This is a 63-residue minibinder set against a carboxymuconolactone decarboxylase-like domain-containing protein from Bacteria.

Target sequence: MKYILKPLQEPFSELASAIFAKYPKGKDGYIIQLFRVFANSDRFLKGKGVVGLLDKESPLSIREREIVILRVTANLNCEYEWGVHVSAFSKAAELDDKQIAATRLSAPVVDCWTKRDQLLLKSVDDLCSNAQIQLPHYDTFQNTWNLEQQLEIFALCGNYHTVSFIANTTRLDPEDTSAKFPSN

Starting binder sequence: SRFDRDDPEFKELMKSVLKFIFGVDLGDDEELDKFMKKYGKMLSENFGEDDDVDYLLDIVDQI

Structure prediction before any mutation:
């Protein structure tokens, strides 16, 4: 017997139906594919993210979080999650179209980024490729982000690997309203 | 509340989240305020959830 992980359709389980009933909904009651994949597991659907993305007490700004998320998902070729985050959060993150495209198309050292942003992108690339931030820029990283910020950057990288594994393995197409990877 | 509901930047963020994650397209802050009142009432009356913004942000944290 083969167990195929995919976005569920109605009817949902009793638990998933109760949880989804609490979601804000438009006229058609649509639940995005990622939530419908999570519905295959009560524990996943009940779970919280690793960090509160919009929590005022977070040690990272929305900009820093979205740079990490967009870079991780771009590195892992996860168009689904990259697109949701571009659409929902890039304005609040104060990312312009050049910077958004650069998360997918460019190395960290390009002139649309500040030096601080470049260091963050380099650090994410190292974590994705080597599970370790490389010297010599690791010294600058330790001078730039405090201990809570460093842990949160690591946790974001890990969490969005997990989300990317799920979205990619289940072959989710981007949501119709979501941004798509830039062409080039 | 973890956020200031009257902050214009927060209202813009909430409209974007409602639109792109939940499919709720609201044209302005008046529509947002009406929607959030209705949503909060639904959560409180039907599920006993009294902190609508914090609950919504908990859902968003999964994405």
């Amino acid at each position: 017997m083969k167990y195929i992980l995919k976005p569920l359709q109605e009817p949902f389980s009793e638990l998933a139906s109760a949880i989804f009933a609490k979601y804000p909904k438009g006229k058609d009651g649509y639940i995005i594919q990622l939530f419908r994949v999570f519905a295959n597991s009560d524990r996943f659907l009940k779970g919280k993210g690793v960090v509160g993305l919009l929590d005022k007490e977070s040690p990272l700004s929305i900009r820093e979080r979205e740079i990490v998320i967009l870079r991780v998902t771009a590195n892992l070729n996860c168009e689904y999650e990259w697109g949701v985050h571009v659409s929902a959060f890039s304005k609040a993150a104060e990312l312009d179209d050049k910077q958004i495209a650069a998360t997918r198309l460019s190395a960290p050292v390009v002139d649309c980024w500040t030096k601080r942003d470049q260091l963050l992108l380099k650090s994410v690339d190292d974590l994705c490729s080597n599970a370790q931030i490389q010297l010599p820029h690791y010294d600058t990283f330790q001078n730039t982000w405090n201990l809570e910020q460093q842990l949160e950057i690591f946790a974001l990288c890990g969490n969005y690997h997990t989300v990317s594994f799920i979205a990619n393995t289940t072959r989710l197409d981007p949501e119709d309203t979501s941004a798509k990877f830039p062409s080039n | 509340s973890r956020f200031d509901r009257d902050d214009p930047e927060f209202k813009e963020l909430m409209k974007s989240v409602l639109k792109f994650i939940f499919g709720v397209d609201l044209g302005d802050d008046e529509e947002l305020d009406k929607f959030m009142k209705k949503y909060g009432k639904m959560l409180s009356e039907n599920f006993g959830e009294d902190d609508d913004v914090d609950y919504l942000l908990d859902i968003v944290d999964q994405i």

Every structure and every verdict on binding below is computed; none comes from an experiment.

## Round 1: Y39W, E49I, Y55H

Problem: Three mutations enter the starting design together: Y39W in helix 2, E49I in the loop after it, and Y55H in helix 3. How do they alter the way the binder recognises the target?

Solution: Predicted recognition improves, and all three are carried forward. Y39 packs on target K22, Y23 and P24 and hydrogen-bonds to the backbone of K22. W39 keeps the packing but bonds to the backbone of Y23 instead. E49 has no steady contact, whereas I49 packs on K22. H55 stays on K22 and adds a hydrogen bond to its backbone. Losing a negative charge for a greasy contact at 49 may help, but the three effects cannot be separated.

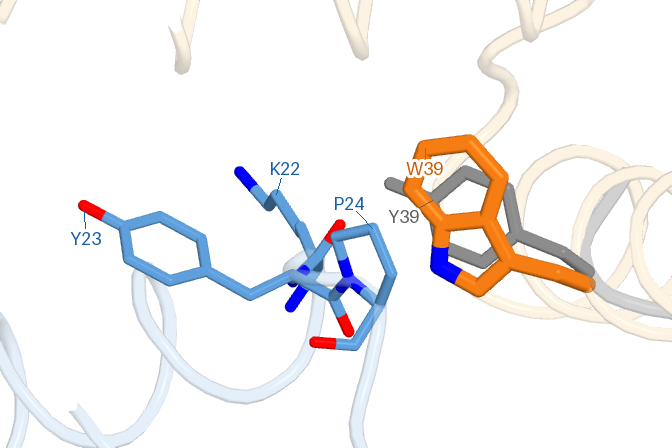
Close-up of Y39W with target K22, Y23 and P24; the old side chain is gray, the new one orange and the target's residues blue. In every panel, a dashed line is a polar contact in that particular model; some don't hold up in repeat predictions, and the text doesn't count them.

## Round 2: D61A

Problem: D61 lies near the end of helix 3. If the working design takes D61A, does the binder become less sticky toward the target?

Solution: No, it is predicted to become much stickier, and A61 joins the working design. D61 packs on target G52, and its side chain hydrogen-bonds to the backbone of L53 and L54. A61 still packs on G52, and now its own backbone bonds with that of L53. A few contacts elsewhere disappear, so the contact list alone does not account for so large a gain. Perhaps a small, uncharged side chain simply suits this spot beside leucines better.

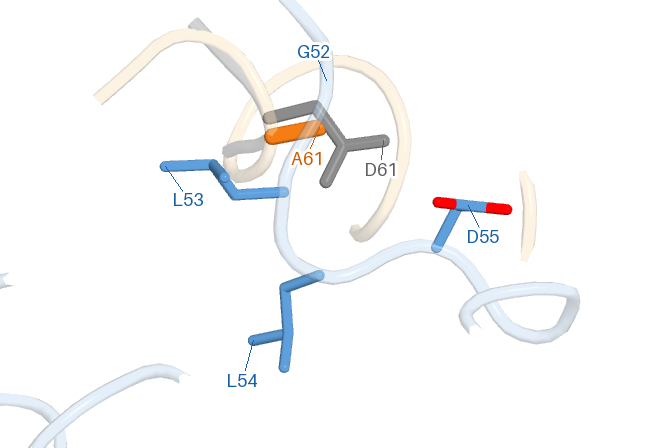
Close-up of D61A with target G52, L53, L54 and D55.

## Round 3: I63N

Problem: I63 is the binder's last residue, in the loop after helix 3. Would I63N be considered an affinity-maturing change?

Solution: No, it is expected to erode affinity badly, and the working design keeps I63. That isoleucine packs on target I32, L34 and F35, while its backbone hydrogen-bonds to H85 and Y160. The model cannot place N63 reliably, so its new contacts are unknown. A likely reason for the loss is that a polar amide is poorly matched to such a greasy group of neighbours.

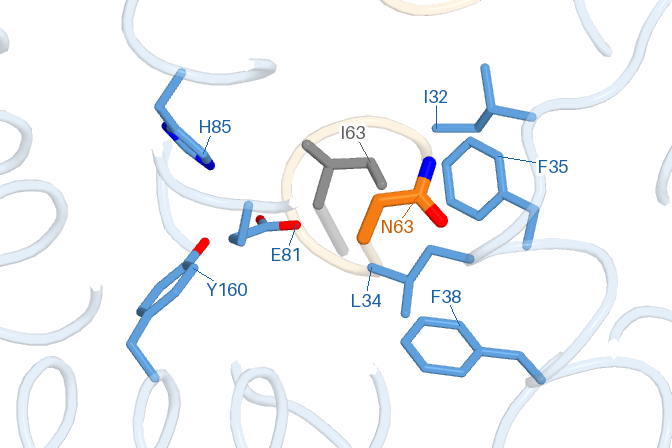
Close-up of I63N, laid onto the earlier design's pose, with target I32, L34, F35, F38, E81, H85 and Y160.

## Round 4: I21N, F22Y, A61F

Problem: I21N and F22Y are neighbours in helix 1, and A61F is in helix 3. How does this trio alter recognition of the target?

Solution: Recognition is predicted to worsen, so none is kept. I21 packs on target A88 and F89; N21 makes only light contacts there and with I32, F35 and V84. Y22 holds on to Y23 and P24 and adds F35. F61 packs on L54 and F89 but gives up G52 and the backbone bond with L53. Polar N21 in greasy surroundings is a plausible weak point, though the round cannot single it out.

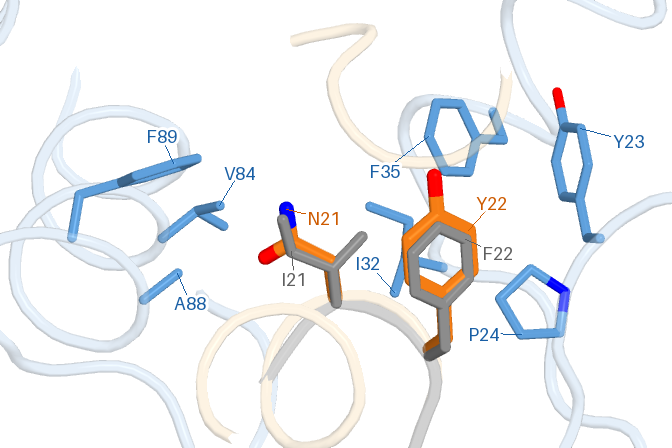
Close-up of F22Y and I21N with target Y23, P24, I32, F35, V84, A88 and F89.

## Round 5: F22K, F47Y

Problem: F22K is in helix 1 and F47Y is at the end of helix 2. Does the binder become less sticky with both?

Solution: Yes, far less sticky by prediction, and the working design stands. F22 packs on target Y23 and P24. The lysine that replaces it only grazes K25 and G26. Y47 keeps its packing on target K22 but drops A21. The new lysine probably fares badly because it trades an aromatic contact for a place near another positive charge, but F47Y may share the blame.

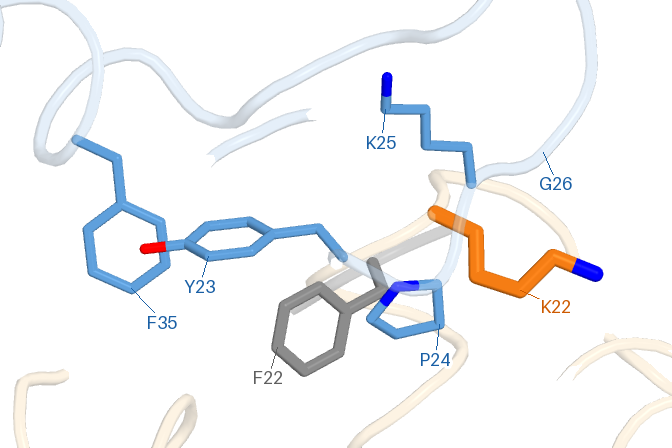
Close-up of F22K with target Y23, P24, K25, G26 and F35.

## Round 6: A61R

Problem: Position 61 in helix 3 is changed again, this time alone, by A61R. Does this mature affinity?

Solution: No, predicted affinity drops sharply, and A61 stays. R61 still packs on target G52, but the backbone bond with L53 is gone. Elsewhere F3 gains L54 and W39 gains K22, which evidently does not compensate. The inference is that a long, charged side chain is a poor substitute for a small neutral one here.

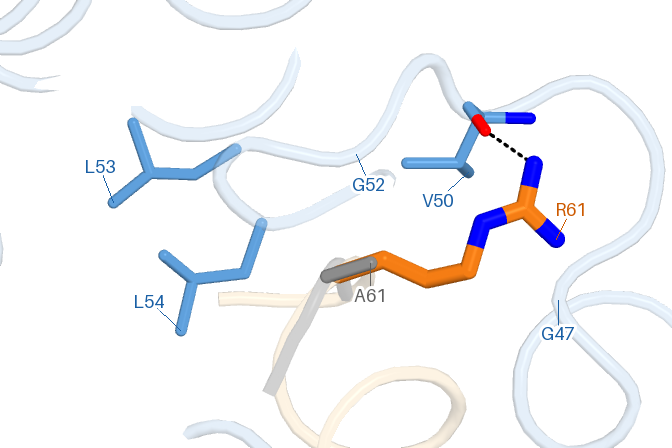
Close-up of A61R with target G47, V50, G52, L53 and L54.

## Round 7: W39L, Q62I

Problem: W39L is in helix 2 and Q62I is at the end of helix 3. How do they alter recognition together?

Solution: It worsens, according to the prediction, and neither is adopted. W39 packs on target Y23 and P24 and hydrogen-bonds to the backbone of Y23; L39 keeps only P24. Q62 makes light contacts with several residues, while I62 packs firmly on F35 and F38. Binder I63 also loses its backbone bond to Y160. Leucine has neither the aromatic surface nor the hydrogen-bonding group of tryptophan, which may outweigh any gain at 62.

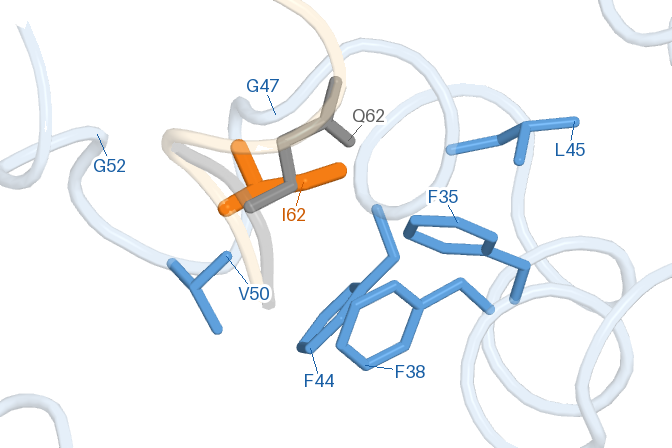
Close-up of Q62I with target F35, F38, F44, L45, G47, V50 and G52.

## Round 8: R2K

Problem: R2 sits in the loop before helix 1. With R2K, is the binder less sticky toward the target?

Solution: No, it is predicted to be about equally sticky, and the working design is left as it was. The side chain of R2 hydrogen-bonds to the backbone of target L60. K2 loses that bond and lies close to R65, a like charge, while F3 next door gains packing on I62. Keeping the positive charge changes little overall, perhaps because this edge contributes modestly.

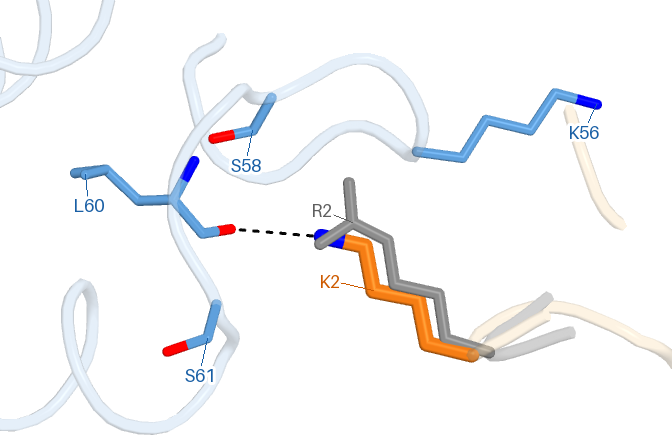
Close-up of R2K with target K56, S58, L60 and S61.

## Round 9: Q62M, I63V

Problem: The binder's last two residues change together, Q62M closing helix 3 and I63V in the loop beyond. Is this affinity-maturing?

Solution: Yes, affinity is predicted to improve, and both enter the working design. Q62 only brushes its neighbours, while M62 packs on target F35 and G47. V63 gives up L34 but keeps I32, F35 and the backbone bonds to H85 and Y160. F3 also gains L54 and I62. Greasy methionine probably suits F35 better than polar glutamine, but the pair is not tested apart.

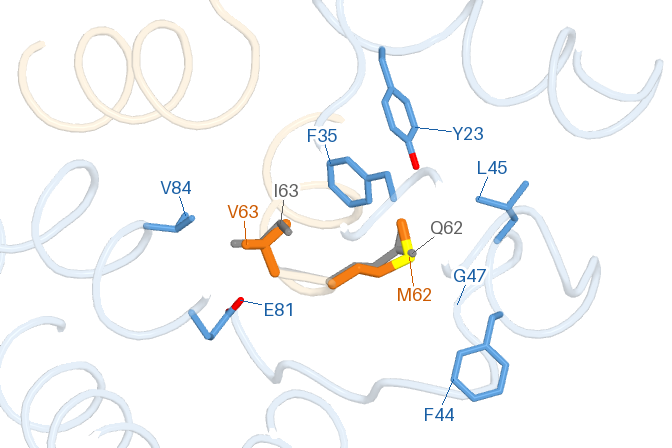
Close-up of I63V and Q62M with target Y23, F35, F44, L45, G47, E81 and V84.

## Round 10: I59Q

Problem: I59 is in the middle of helix 3. How does I59Q alter recognition?

Solution: Predicted recognition worsens, and I59 is retained. I59 packs on target Y23 and F35; Q59 keeps Y23 alone. Further off, D51 loses its salt bridge with K56, and A61 loses its backbone bond with G52. A polar side chain is likely a weaker partner for F35.

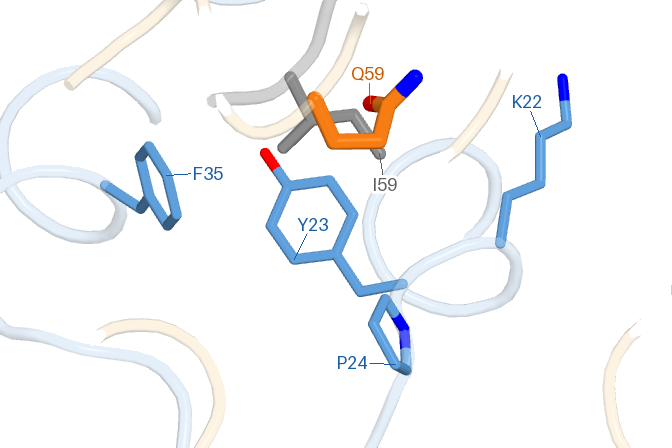
Close-up of I59Q with target K22, Y23, P24 and F35.

## Round 11: L57F, I59Y

Problem: Two helix 3 residues gain aromatic rings, through L57F and I59Y. Does the binder lose stickiness?

Solution: Yes, it is predicted to be less sticky, and both are dropped. L57 packs on target L54, which F57 hardly meets. Y59 packs on K22 and Y23 but not F35. F3 loses L54 and I62, outweighing new contacts from I21, F22 and M62. The bulkier rings may fit less well, though neither is tested alone.

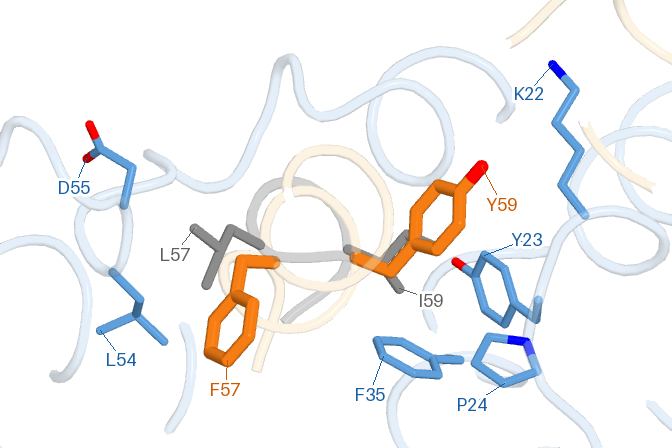
Close-up of I59Y and L57F with target K22, Y23, P24, F35, L54 and D55.

## Round 12: V17A, L18R, V60T

Problem: V17A and L18R are in helix 1, and V60T is in helix 3. Would this set mature affinity?

Solution: No, it is expected to erode affinity severely, and the working design is unchanged. V17 packs on target F89, L18 on P24, and V60 on L54 and F89. None of the replacements can be placed with confidence, so new contacts cannot explain the result. All three do reduce greasy surface, a reasonable suspect.

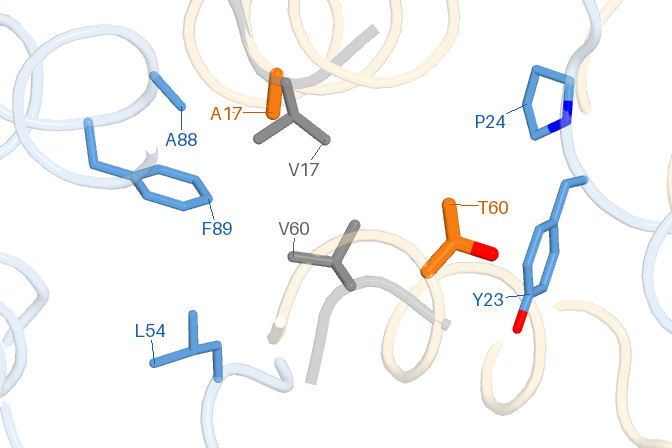
Close-up of V60T and V17A with target Y23, P24, L54, A88 and F89.

## Round 13: F22L, M42L

Problem: F22L is in helix 1 and M42L in helix 2. How do they alter recognition?

Solution: Recognition is predicted to worsen greatly, and neither is kept. F22 packs on target Y23 and P24; L22 keeps only P24. Position 42 touches A21 lightly before and after. Elsewhere, E12 loses its salt bridge with K91, and F3 loses L54 and D55. The missing aromatic ring at 22 is the likelier cause, not a proven one.

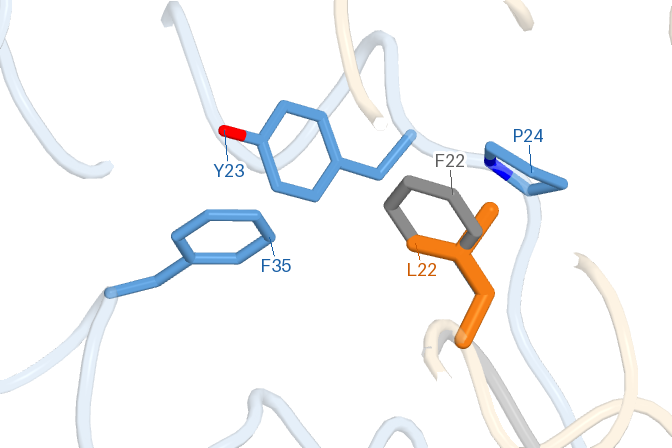
Close-up of F22L with target Y23, P24 and F35.

## Round 14: F22E, A61P

Problem: F22E is in helix 1 and A61P in helix 3. Is the binder less sticky with both?

Solution: Yes, much less sticky by prediction, so F22 and A61 remain. F22 packs on target Y23 and P24; A61 packs on G52 and L54 and shares a backbone bond with G52. Neither new residue has a trustworthy position. Putting a charge where an aromatic ring was probably hurts, but proline's share is unknown.

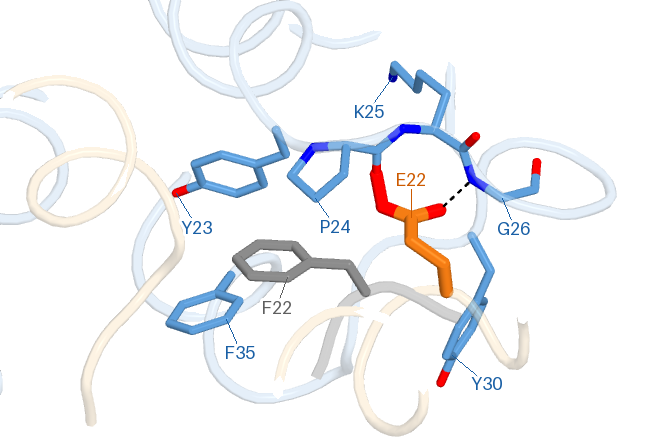
Close-up of F22E with target Y23, P24, K25, G26, Y30 and F35.

## Round 15: V17E, L43A, I59L

Problem: V17E is in helix 1, L43A in helix 2 and I59L in helix 3. Do they mature affinity?

Solution: No, predicted affinity declines, and the working design holds. E17 still packs on target F89, but A43 loses the contact with K22 that L43 makes, and L59 keeps Y23 without F35. F3 and I49 lose contacts too. Less greasy surface at 43 is one plausible cause among several.

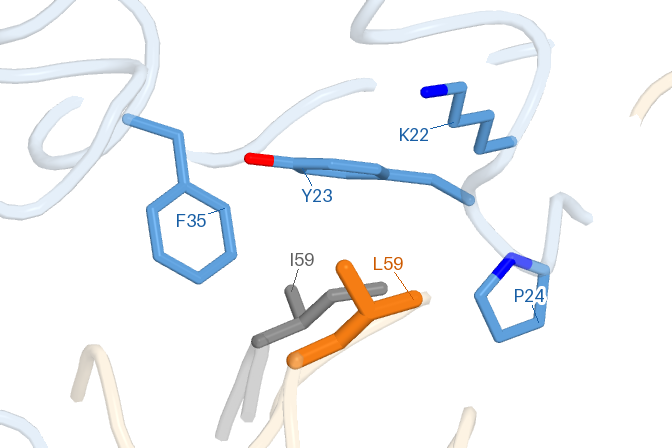
Close-up of I59L with target K22, Y23, P24 and F35.

## What this target wants from a binder

The best design is the one reached in round 9, predicted to bind far better than the start. It carries Y39W, E49I, Y55H, D61A, Q62M and I63V.

Final binder sequence: SRFDRDDPEFKELMKSVLKFIFGVDLGDDEELDKFMKKWGKMLSENFGIDDDVDHLLDIVAMV

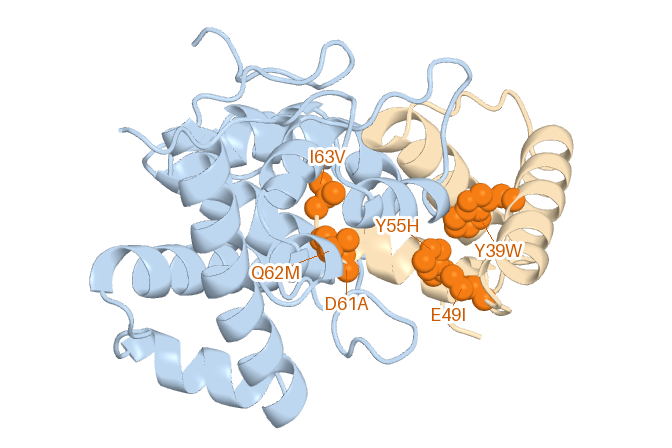
The whole final complex, target pale blue and binder pale orange, with the side chains that differ from the start as orange spheres.

The predictions favor a greasy, partly aromatic binder face. At 22, phenylalanine on target Y23 and P24 looks best: lysine, leucine and glutamate all come with large losses and tyrosine with a plainer one, though always alongside other mutations. At 39, tryptophan is favored, with the same caution.

Position 59 wants isoleucine, which reaches both Y23 and F35. Glutamine fails there alone, and tyrosine and leucine, in losing sets, also miss F35. Position 61 wants something small and neutral: alanine beats both aspartate and arginine in single changes. At the tail, methionine at 62 and valine at 63 do well together, while asparagine at 63 is strongly disfavored.

Around target F89, L54 and P24, keeping V17, V60 and L18 greasy seems prudent. Charge has its place at the rim, where E12 pairs with target K91, and D51 and D54 with K56, though no round mutates these three. Avoid placing polar or charged groups against the greasy centre, or bulk at 61.